Side-chain changes in a nanobody against a STAS domain

A loop phenylalanine stands out at this site on the sulfate transporter/antisigma-factor antagonist STAS protein from Chrysiogenaceae, alongside helices that mix aliphatic and charged side chains. Every structure and outcome here comes from a structure prediction model, and no binding has been measured.

The target sequence is: MSSPNQHSVETIDDVVVVTIGEDLNNPRSNMAFNDFLKEVYREHNPRKLLLSFEKVVFIDSSGIKEIILAHRHQQNVKGQLACAQLSTALLDLFKMVRLDKVFKIFPSRGEALEALREMP

The starting nanobody is: QVQLQESGGGLVQAGGSLRLSCAASGTTVSKHINGWYRQAPGKEREFVAAIFPSGRTYYADSVKGRFTISRDNAKNTVYLQMNSLKPEDTAVYYCAVFRFNFDDDDFYDYWGQGTQVTVSS

Predicted complex (target, then binder):
Amino acid sequence: MSSPNQHSVETIDDVVVVTIGEDLNNPRSNMAFNDFLKEVYREHNPRKLLLSFEKVVFIDSSGIKEIILAHRHQQNVKGQLACAQLSTALLDLFKMVRLDKVFKIFPSRGEALEALREMP
Amino acid sequence: QVQLQESGGGLVQAGGSLRLSCAASGTTVSKHINGWYRQAPGKEREFVAAIFPSGRTYYADSVKGRFTISRDNAKNTVYLQMNSLKPEDTAVYYCAVFRFNFDDDDFYDYWGQGTQVTVSS
Repeated sequence: MSSPNQHSVETIDDVVVVTIGEDLNNPRSNMAFNDFLKEVYREHNPRKLLLSFEKVVFIDSSGIKEIILAHRHQQNVKGQLACAQLSTALLDLFKMVRLDKVFKIFPSRGEALEALREMP
Repeated sequence: QVQLQESGGGLVQAGGSLRLSCAASGTTVSKHINGWYRQAPGKEREFVAAIFPSGRTYYADSVKGRFTISRDNAKNTVYLQMNSLKPEDTAVYYCAVFRFNFDDDDFYDYWGQGTQVTVSS
């Protein structure tokens, strides 16, 4: 089920999948993503959350802070978070700031779903 | 302490070119995301261009093909080459560095003071 703007959410088995629908590169896009995630938390209460970056090329520092906040939210509810389909540039950025050691990152959506299915 | 100093703005006729420079101190430009943003009167600040540590670049649709972001690591400086300028490019242009602080696991955004670009028809 997708938003009329840019982001979408769907449930596959027990995994809530959020597809980030635009770059997170300015105040409007970052606020829209924050607002979208708050609705996902309220309506889906995910224990397993997958963020798909397939449509994302560029993220500024505020966009990365939103991903960190999503991770912290999942920790607070004793849930899981995974990220998938990062571009080479985003993966390099995540490695530079050591987020590749914090987040579960997978090359494909399928691999991420398989990994999350095997978690408690 | 991170400081960013823009230069190169001014008045130019439509179709003309300008090159903006952003000299950085207190940080190494090649290690962080560097960007250019602009703000026209009565509008929100909007993204123009970015260069990643890997060297990959990204541009707003409105400037693709006309603007080029680059950096000179030896001079610790980021550039914005602006060609085929249009009156709608009139704005204050800001450079920015998005730096990750490993001590507190947080990003710090650093902005220059801005430089005015005015494109007359």

Mutations always refer to the nanobody. Each round builds on the incumbent, the best design so far, and its mutations carry forward only if the variant replaces it.

Round 1 makes Phe100Asn and Phe102Tyr in CDR3. Both original rings touch target Val97, and Phe102 also reaches target Met96 and Arg98. The variant underperforms in silico and cannot be placed reliably. Added polarity probably suits this greasy patch poorly, though either mutation could be responsible.

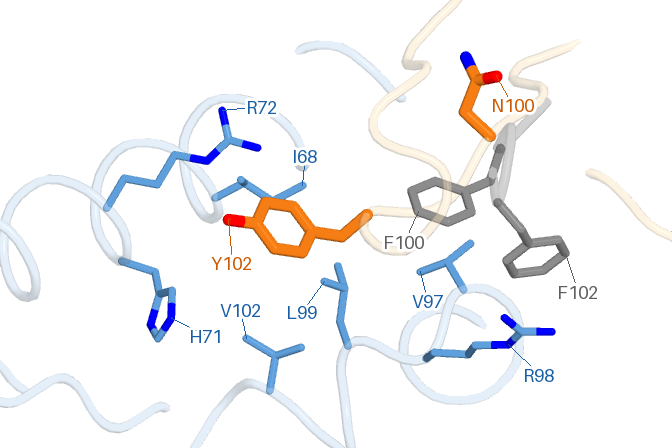
Phe100Asn and Phe102Tyr are overlaid on the earlier pose, with old side chains gray, new ones orange and target residues, including Val97 and Arg98, blue. In every panel, a dashed line is a polar contact in that particular model; the discussion ignores those that don't recur across predictions.

Round 2 pairs Phe52Trp in CDR2 with Phe98Gln in CDR3. Phe52 lies against target Phe58, Ala89 and Leu93, while Phe98 grazes target Asp60 and Ser61. The modelled interface deteriorates, leaving no dependable pose. Tryptophan may be too bulky here, but its effect cannot be separated from the glutamine's.

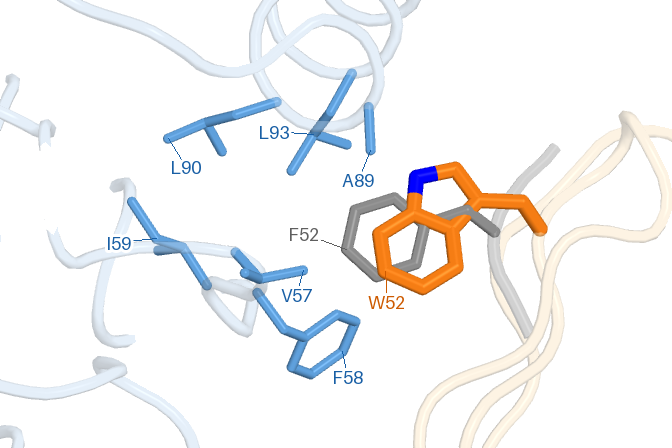
Phe52Trp is shown near target Phe58, Ala89 and Leu93.

Round 3 tries Ile33Leu in CDR1 and Pro53Lys in CDR2, which start out touching target Leu93 and Met96, respectively. The pair is predicted to be damaging. Placement is uncertain, but a flexible, charged lysine could both loosen the loop and mismatch the methionine.

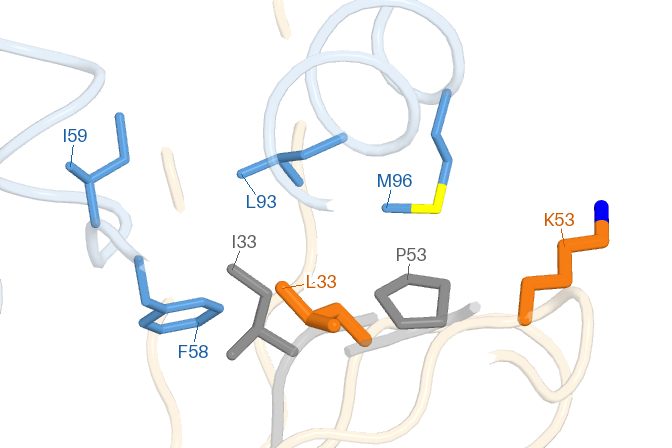
Ile33Leu and Pro53Lys appear with target Leu93 and Met96.

Round 4 introduces Phe100Ser and Phe107Ser in CDR3. Phe100 meets target Val97; Phe107 covers target Ser61, Ile64 and Val97 and makes a backbone hydrogen bond to target Lys65. This design underperforms in silico, with no clear docking position. Two small serines presumably leave too much hydrophobic surface uncovered.

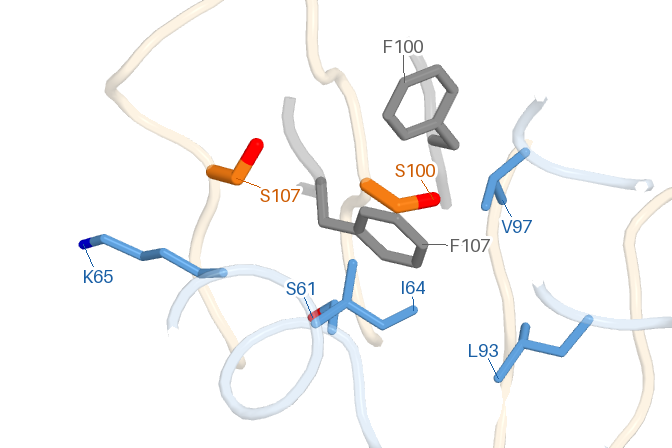
Phe100Ser and Phe107Ser are drawn with target Ile64, Lys65 and Val97.

In round 5, Ala50Trp and Tyr58Phe alter CDR2 residues resting on target Phe58 and Val57, respectively. The modelled interface deteriorates. Without a trustworthy pose, crowding by tryptophan in an alanine's place is only a plausible explanation.

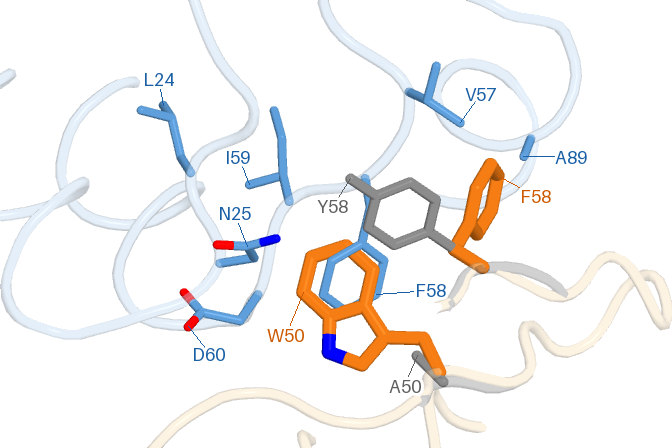
Ala50Trp and Tyr58Phe are overlaid on the earlier pose beside target Val57 and Phe58.

Round 6 combines Phe52Leu, replacing the ring against target Phe58, Ala89 and Leu93, with Ser54Phe at a CDR2 position lacking a steady partner. The pair is predicted to be tolerated, without displacing the incumbent. Leu52 keeps only target Leu93, and Phe54 brushes target Met96. Binder Tyr58 gains a hydrogen bond to the target Ala89 backbone and CDR3 contacts reshuffle, perhaps offsetting the lost packing.

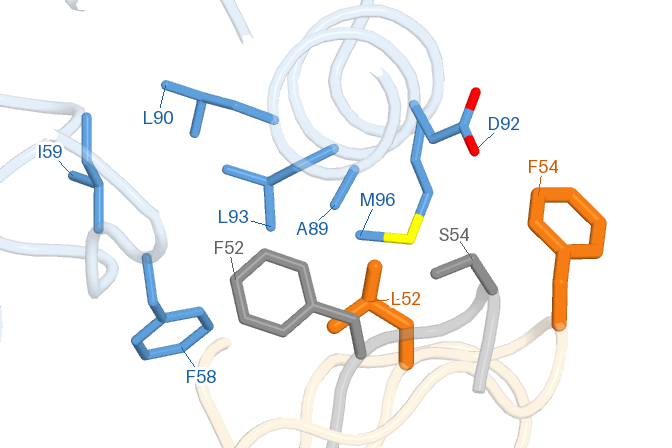
Phe52Leu and Ser54Phe are shown with target Phe58, Leu93 and Met96.

Round 7 makes Phe52Tyr, Tyr58Phe, Phe98Tyr and Phe100Lys. The original rings lie by target Leu93, Val57, Ser61 and Val97, respectively. In silico the result is about even, so the incumbent stays. Tyr52 preserves the packing and hydrogen-bonds to the target Ile59 backbone, binder Phe58 touches target Val57 and Phe58, and Tyr98 settles against target Ser61. Lys100 still contacts target Val97, probably through its aliphatic stem, suggesting that a ring is optional there.

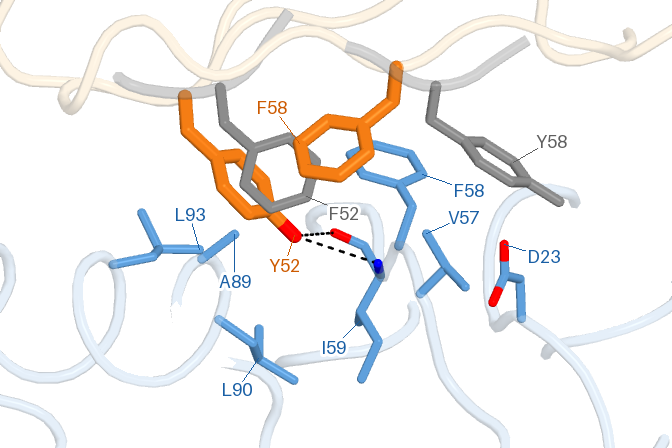
Phe52Tyr and Tyr58Phe appear beside target Val57, Phe58 and Ile59.

Round 8 revisits Phe52Leu, now with Tyr58Lys, replacing rings that contact target Phe58 and Val57. The variant underperforms in silico and finds no convincing pose. Since Leu52 is tolerated in round 6, suspicion falls on the lysine, or on losing both rings together.

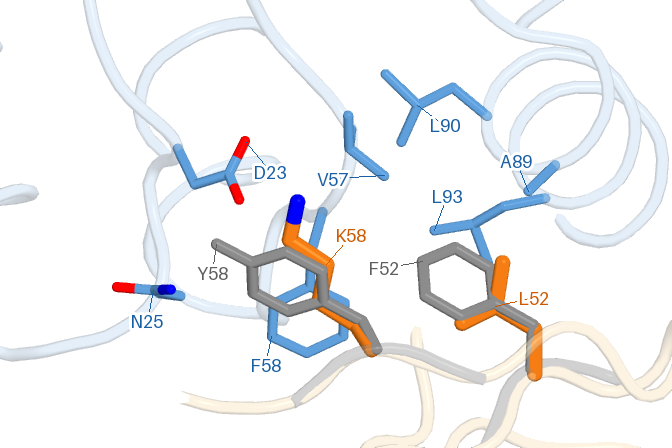
Phe52Leu and Tyr58Lys are overlaid on the earlier pose near target Val57, Phe58 and Leu93.

Round 9 brings Phe52Glu and Arg56Lys to CDR2. Phe52 sits among target Phe58, Ala89 and Leu93, whereas Arg56 has no consistent contact. The modelled interface deteriorates sharply. No reliable pose emerges, but burying a carboxylate among nonpolar residues seems likelier to hurt than the conservative lysine swap.

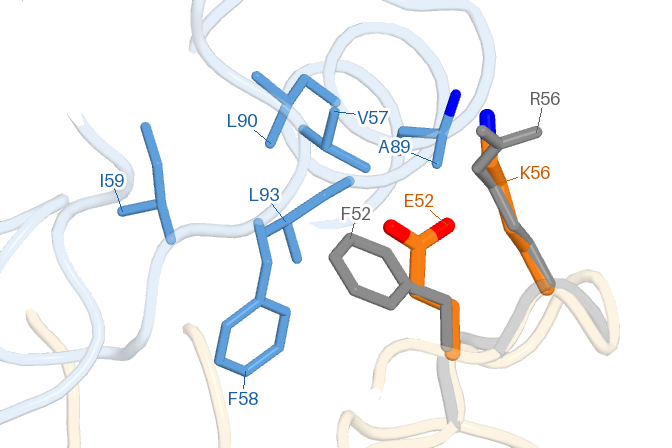
Phe52Glu and Arg56Lys are overlaid on the earlier pose with target Phe58, Ala89 and Leu93.

Round 10 joins Tyr58Phe, next to target Val57, with Phe107Asp, replacing the ring over target Ser61, Ile64 and Val97. The combination is predicted to be damaging, and its placement is unresolved. Tyr58Phe is part of the tolerated round 7 set, so the short aspartate may be giving up packing without adequate compensation.

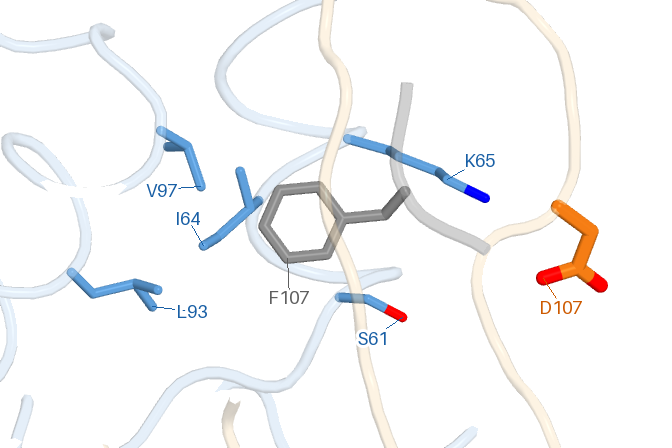
Phe107Asp is overlaid on the earlier pose beside target Ser61, Ile64 and Lys65.

Round 11 makes Ile33Val and Phe52Tyr, where both original residues touch target Leu93, plus Phe100Gly and Phe107Ser, where both touch target Val97. The design underperforms in silico, with no settled orientation. As in round 4, stripping two large CDR3 side chains is a likely cause.

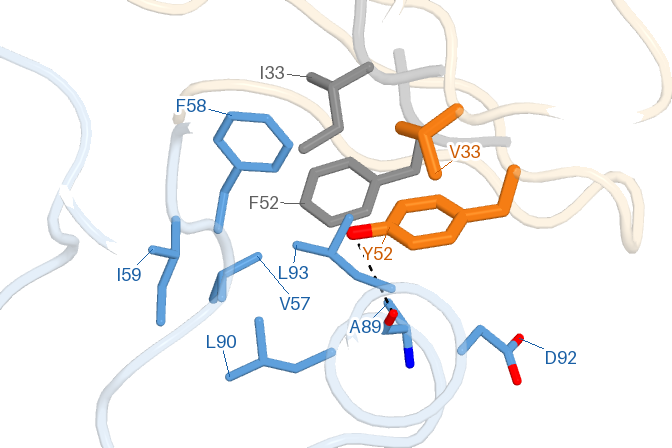
Ile33Val and Phe52Tyr are drawn with target Phe58 and Leu93.

Round 12 tests Ala50Pro and, in CDR3, Asp109Thr. Ala50 contacts target Phe58, and Asp109 hydrogen-bonds to target Ser61. The modelled interface improves, making this the incumbent. Both new residues keep those contacts. Binder Phe98 gains target Phe58, binder Phe100 gains target Ser61, and binder Phe102 trades target Val97 and Arg98 for Leu99. The benefit may come from CDR3 resettling, although neither mutation can be credited alone.

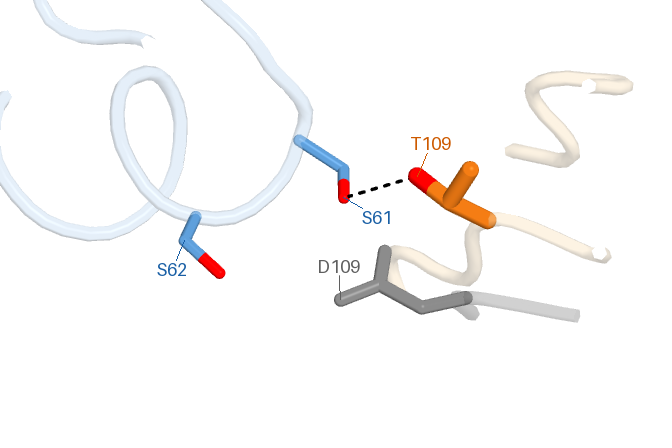
Asp109Thr is shown with target Ser61 and Ser62.

Round 13 adds Pro53Arg and Phe107Tyr. Pro53 rests on target Met96, and Phe107 now touches target Ser61, Ile64 and Ile68. These mutations are predicted to be damaging, and the pose becomes uncertain. The echo of round 3 suggests that a long cation is a poor substitute for this proline, though the tyrosine may contribute.

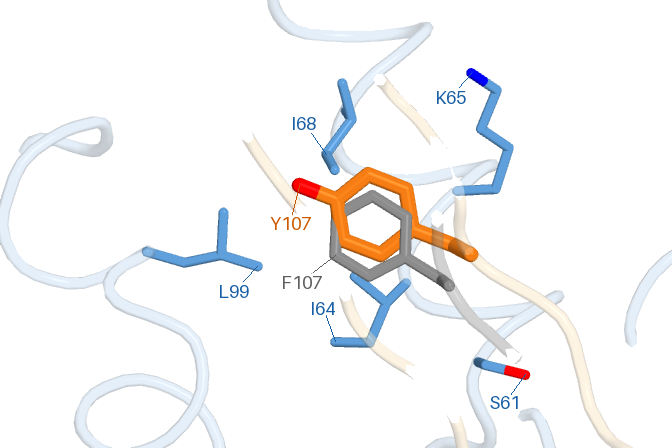
Phe107Tyr appears near target Ser61, Ile64 and Ile68.

Round 14 makes Phe100Leu and Phe102Met. In the incumbent, the first ring contacts target Ser61, Leu93 and Val97, and the second target Leu99 and Val102. The variant outperforms in silico and takes over. Leu100 retains target Ser61 and Val97, while Met102 touches target Ile68 and Leu99. Binder Phe98 adds target Asp60, and binder Tyr108 gains a backbone hydrogen bond to target Ser61. Flexible nonpolar side chains may fit this surface more easily than rings.

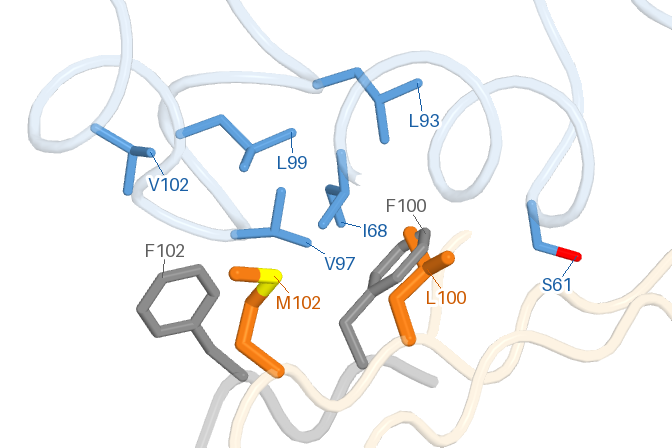
Phe100Leu and Phe102Met are drawn with target Ile68, Val97 and Leu99.

Round 15 combines Pro50Leu, Leu100Val, Phe107Glu and Tyr108Gly. Pro50 touches target Phe58, Leu100 meets target Ser61 and Val97, Phe107 spans target Ser61, Ile64, Lys65 and Ile68, and Tyr108 has its backbone bond to target Ser61. The modelled interface improves greatly, and all four carry forward.

The pose shifts. Leu50 stays on target Phe58, Val100 nestles among target Leu93, Met96 and Val97, Glu107 forms a salt bridge with target Lys65, and Gly108 only skims target Ser61. Binder Met102 leaves target Leu99 for Ile64 and Lys65, and binder Glu44 loses a salt bridge to target Arg28. Glutamate's extra reach might explain the contrast with Asp107, but the surrounding sequence differs too.

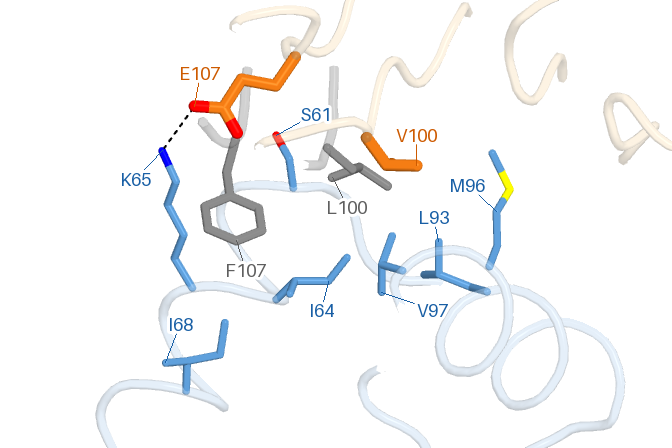
Leu100Val and Phe107Glu are shown with target Lys65, Leu93, Met96 and Val97.

Round 16 applies Val100Leu and Glu107Gly to the valine against target Leu93, Met96 and Val97 and the glutamate paired with target Lys65. In silico, the variant underperforms by a wide margin. Leu100 lacks the target Val97 contact, and Gly107 merely grazes target Ser61. Since Leu100 is part of the improvement in round 14, the lost salt bridge is the likelier cause, though leucine may also fit the shifted pose less well.

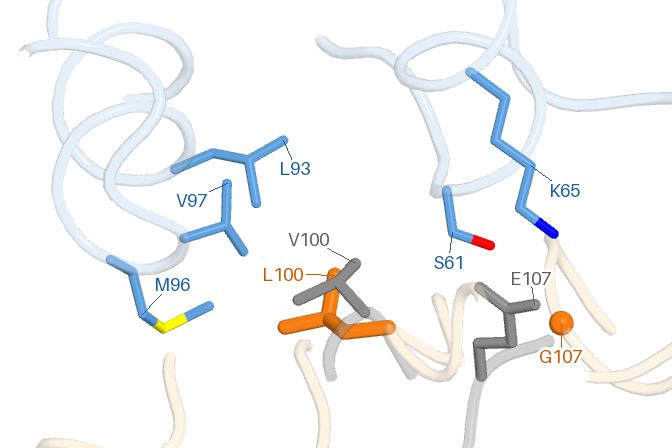
Val100Leu and Glu107Gly appear with target Lys65, Met96 and Val97.

The best design is that of round 15, which far outperforms the start in silico and has a confidently predicted interface. It carries Ala50Leu, Phe100Val, Phe102Met, Phe107Glu, Tyr108Gly and Asp109Thr.

Its sequence is: QVQLQESGGGLVQAGGSLRLSCAASGTTVSKHINGWYRQAPGKEREFVALIFPSGRTYYADSVKGRFTISRDNAKNTVYLQMNSLKPEDTAVYYCAVFRVNMDDDDEGTYWGQGTQVTVSS

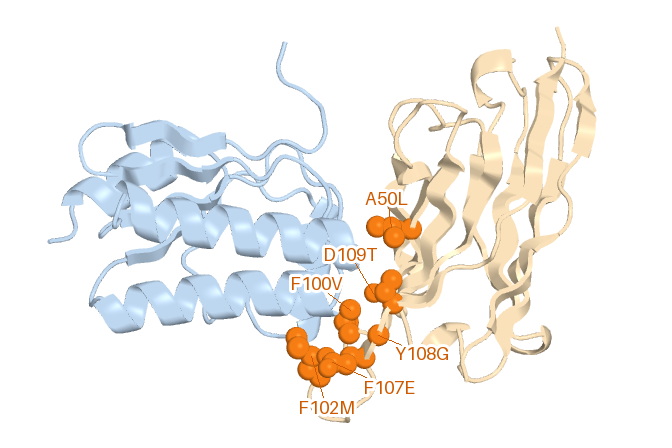
The whole complex shows the target in pale blue and the nanobody in pale orange, with side chains that differ from the start as orange spheres.

The predictions favor a binder that covers two hydrophobic patches. Binder Ile33, Leu50 and Phe98 gather around target Phe58, while binder Phe52, Pro53 and a compact Val100 cover the helix bearing target Leu93, Met96 and Val97. A flexible nonpolar residue at binder position 102 extends this to target Ile64. Polar partners complete the interface: binder Glu107 for target Lys65, binder Thr109 for target Asp60, and binder Arg56 and Tyr58 for target Asp92. The cautions are inferred from combined mutations, but the predictions disfavor tryptophan at binder position 50 or 52, an acid at 52, long cations at 53 or 58, and tiny side chains at 100 and 107.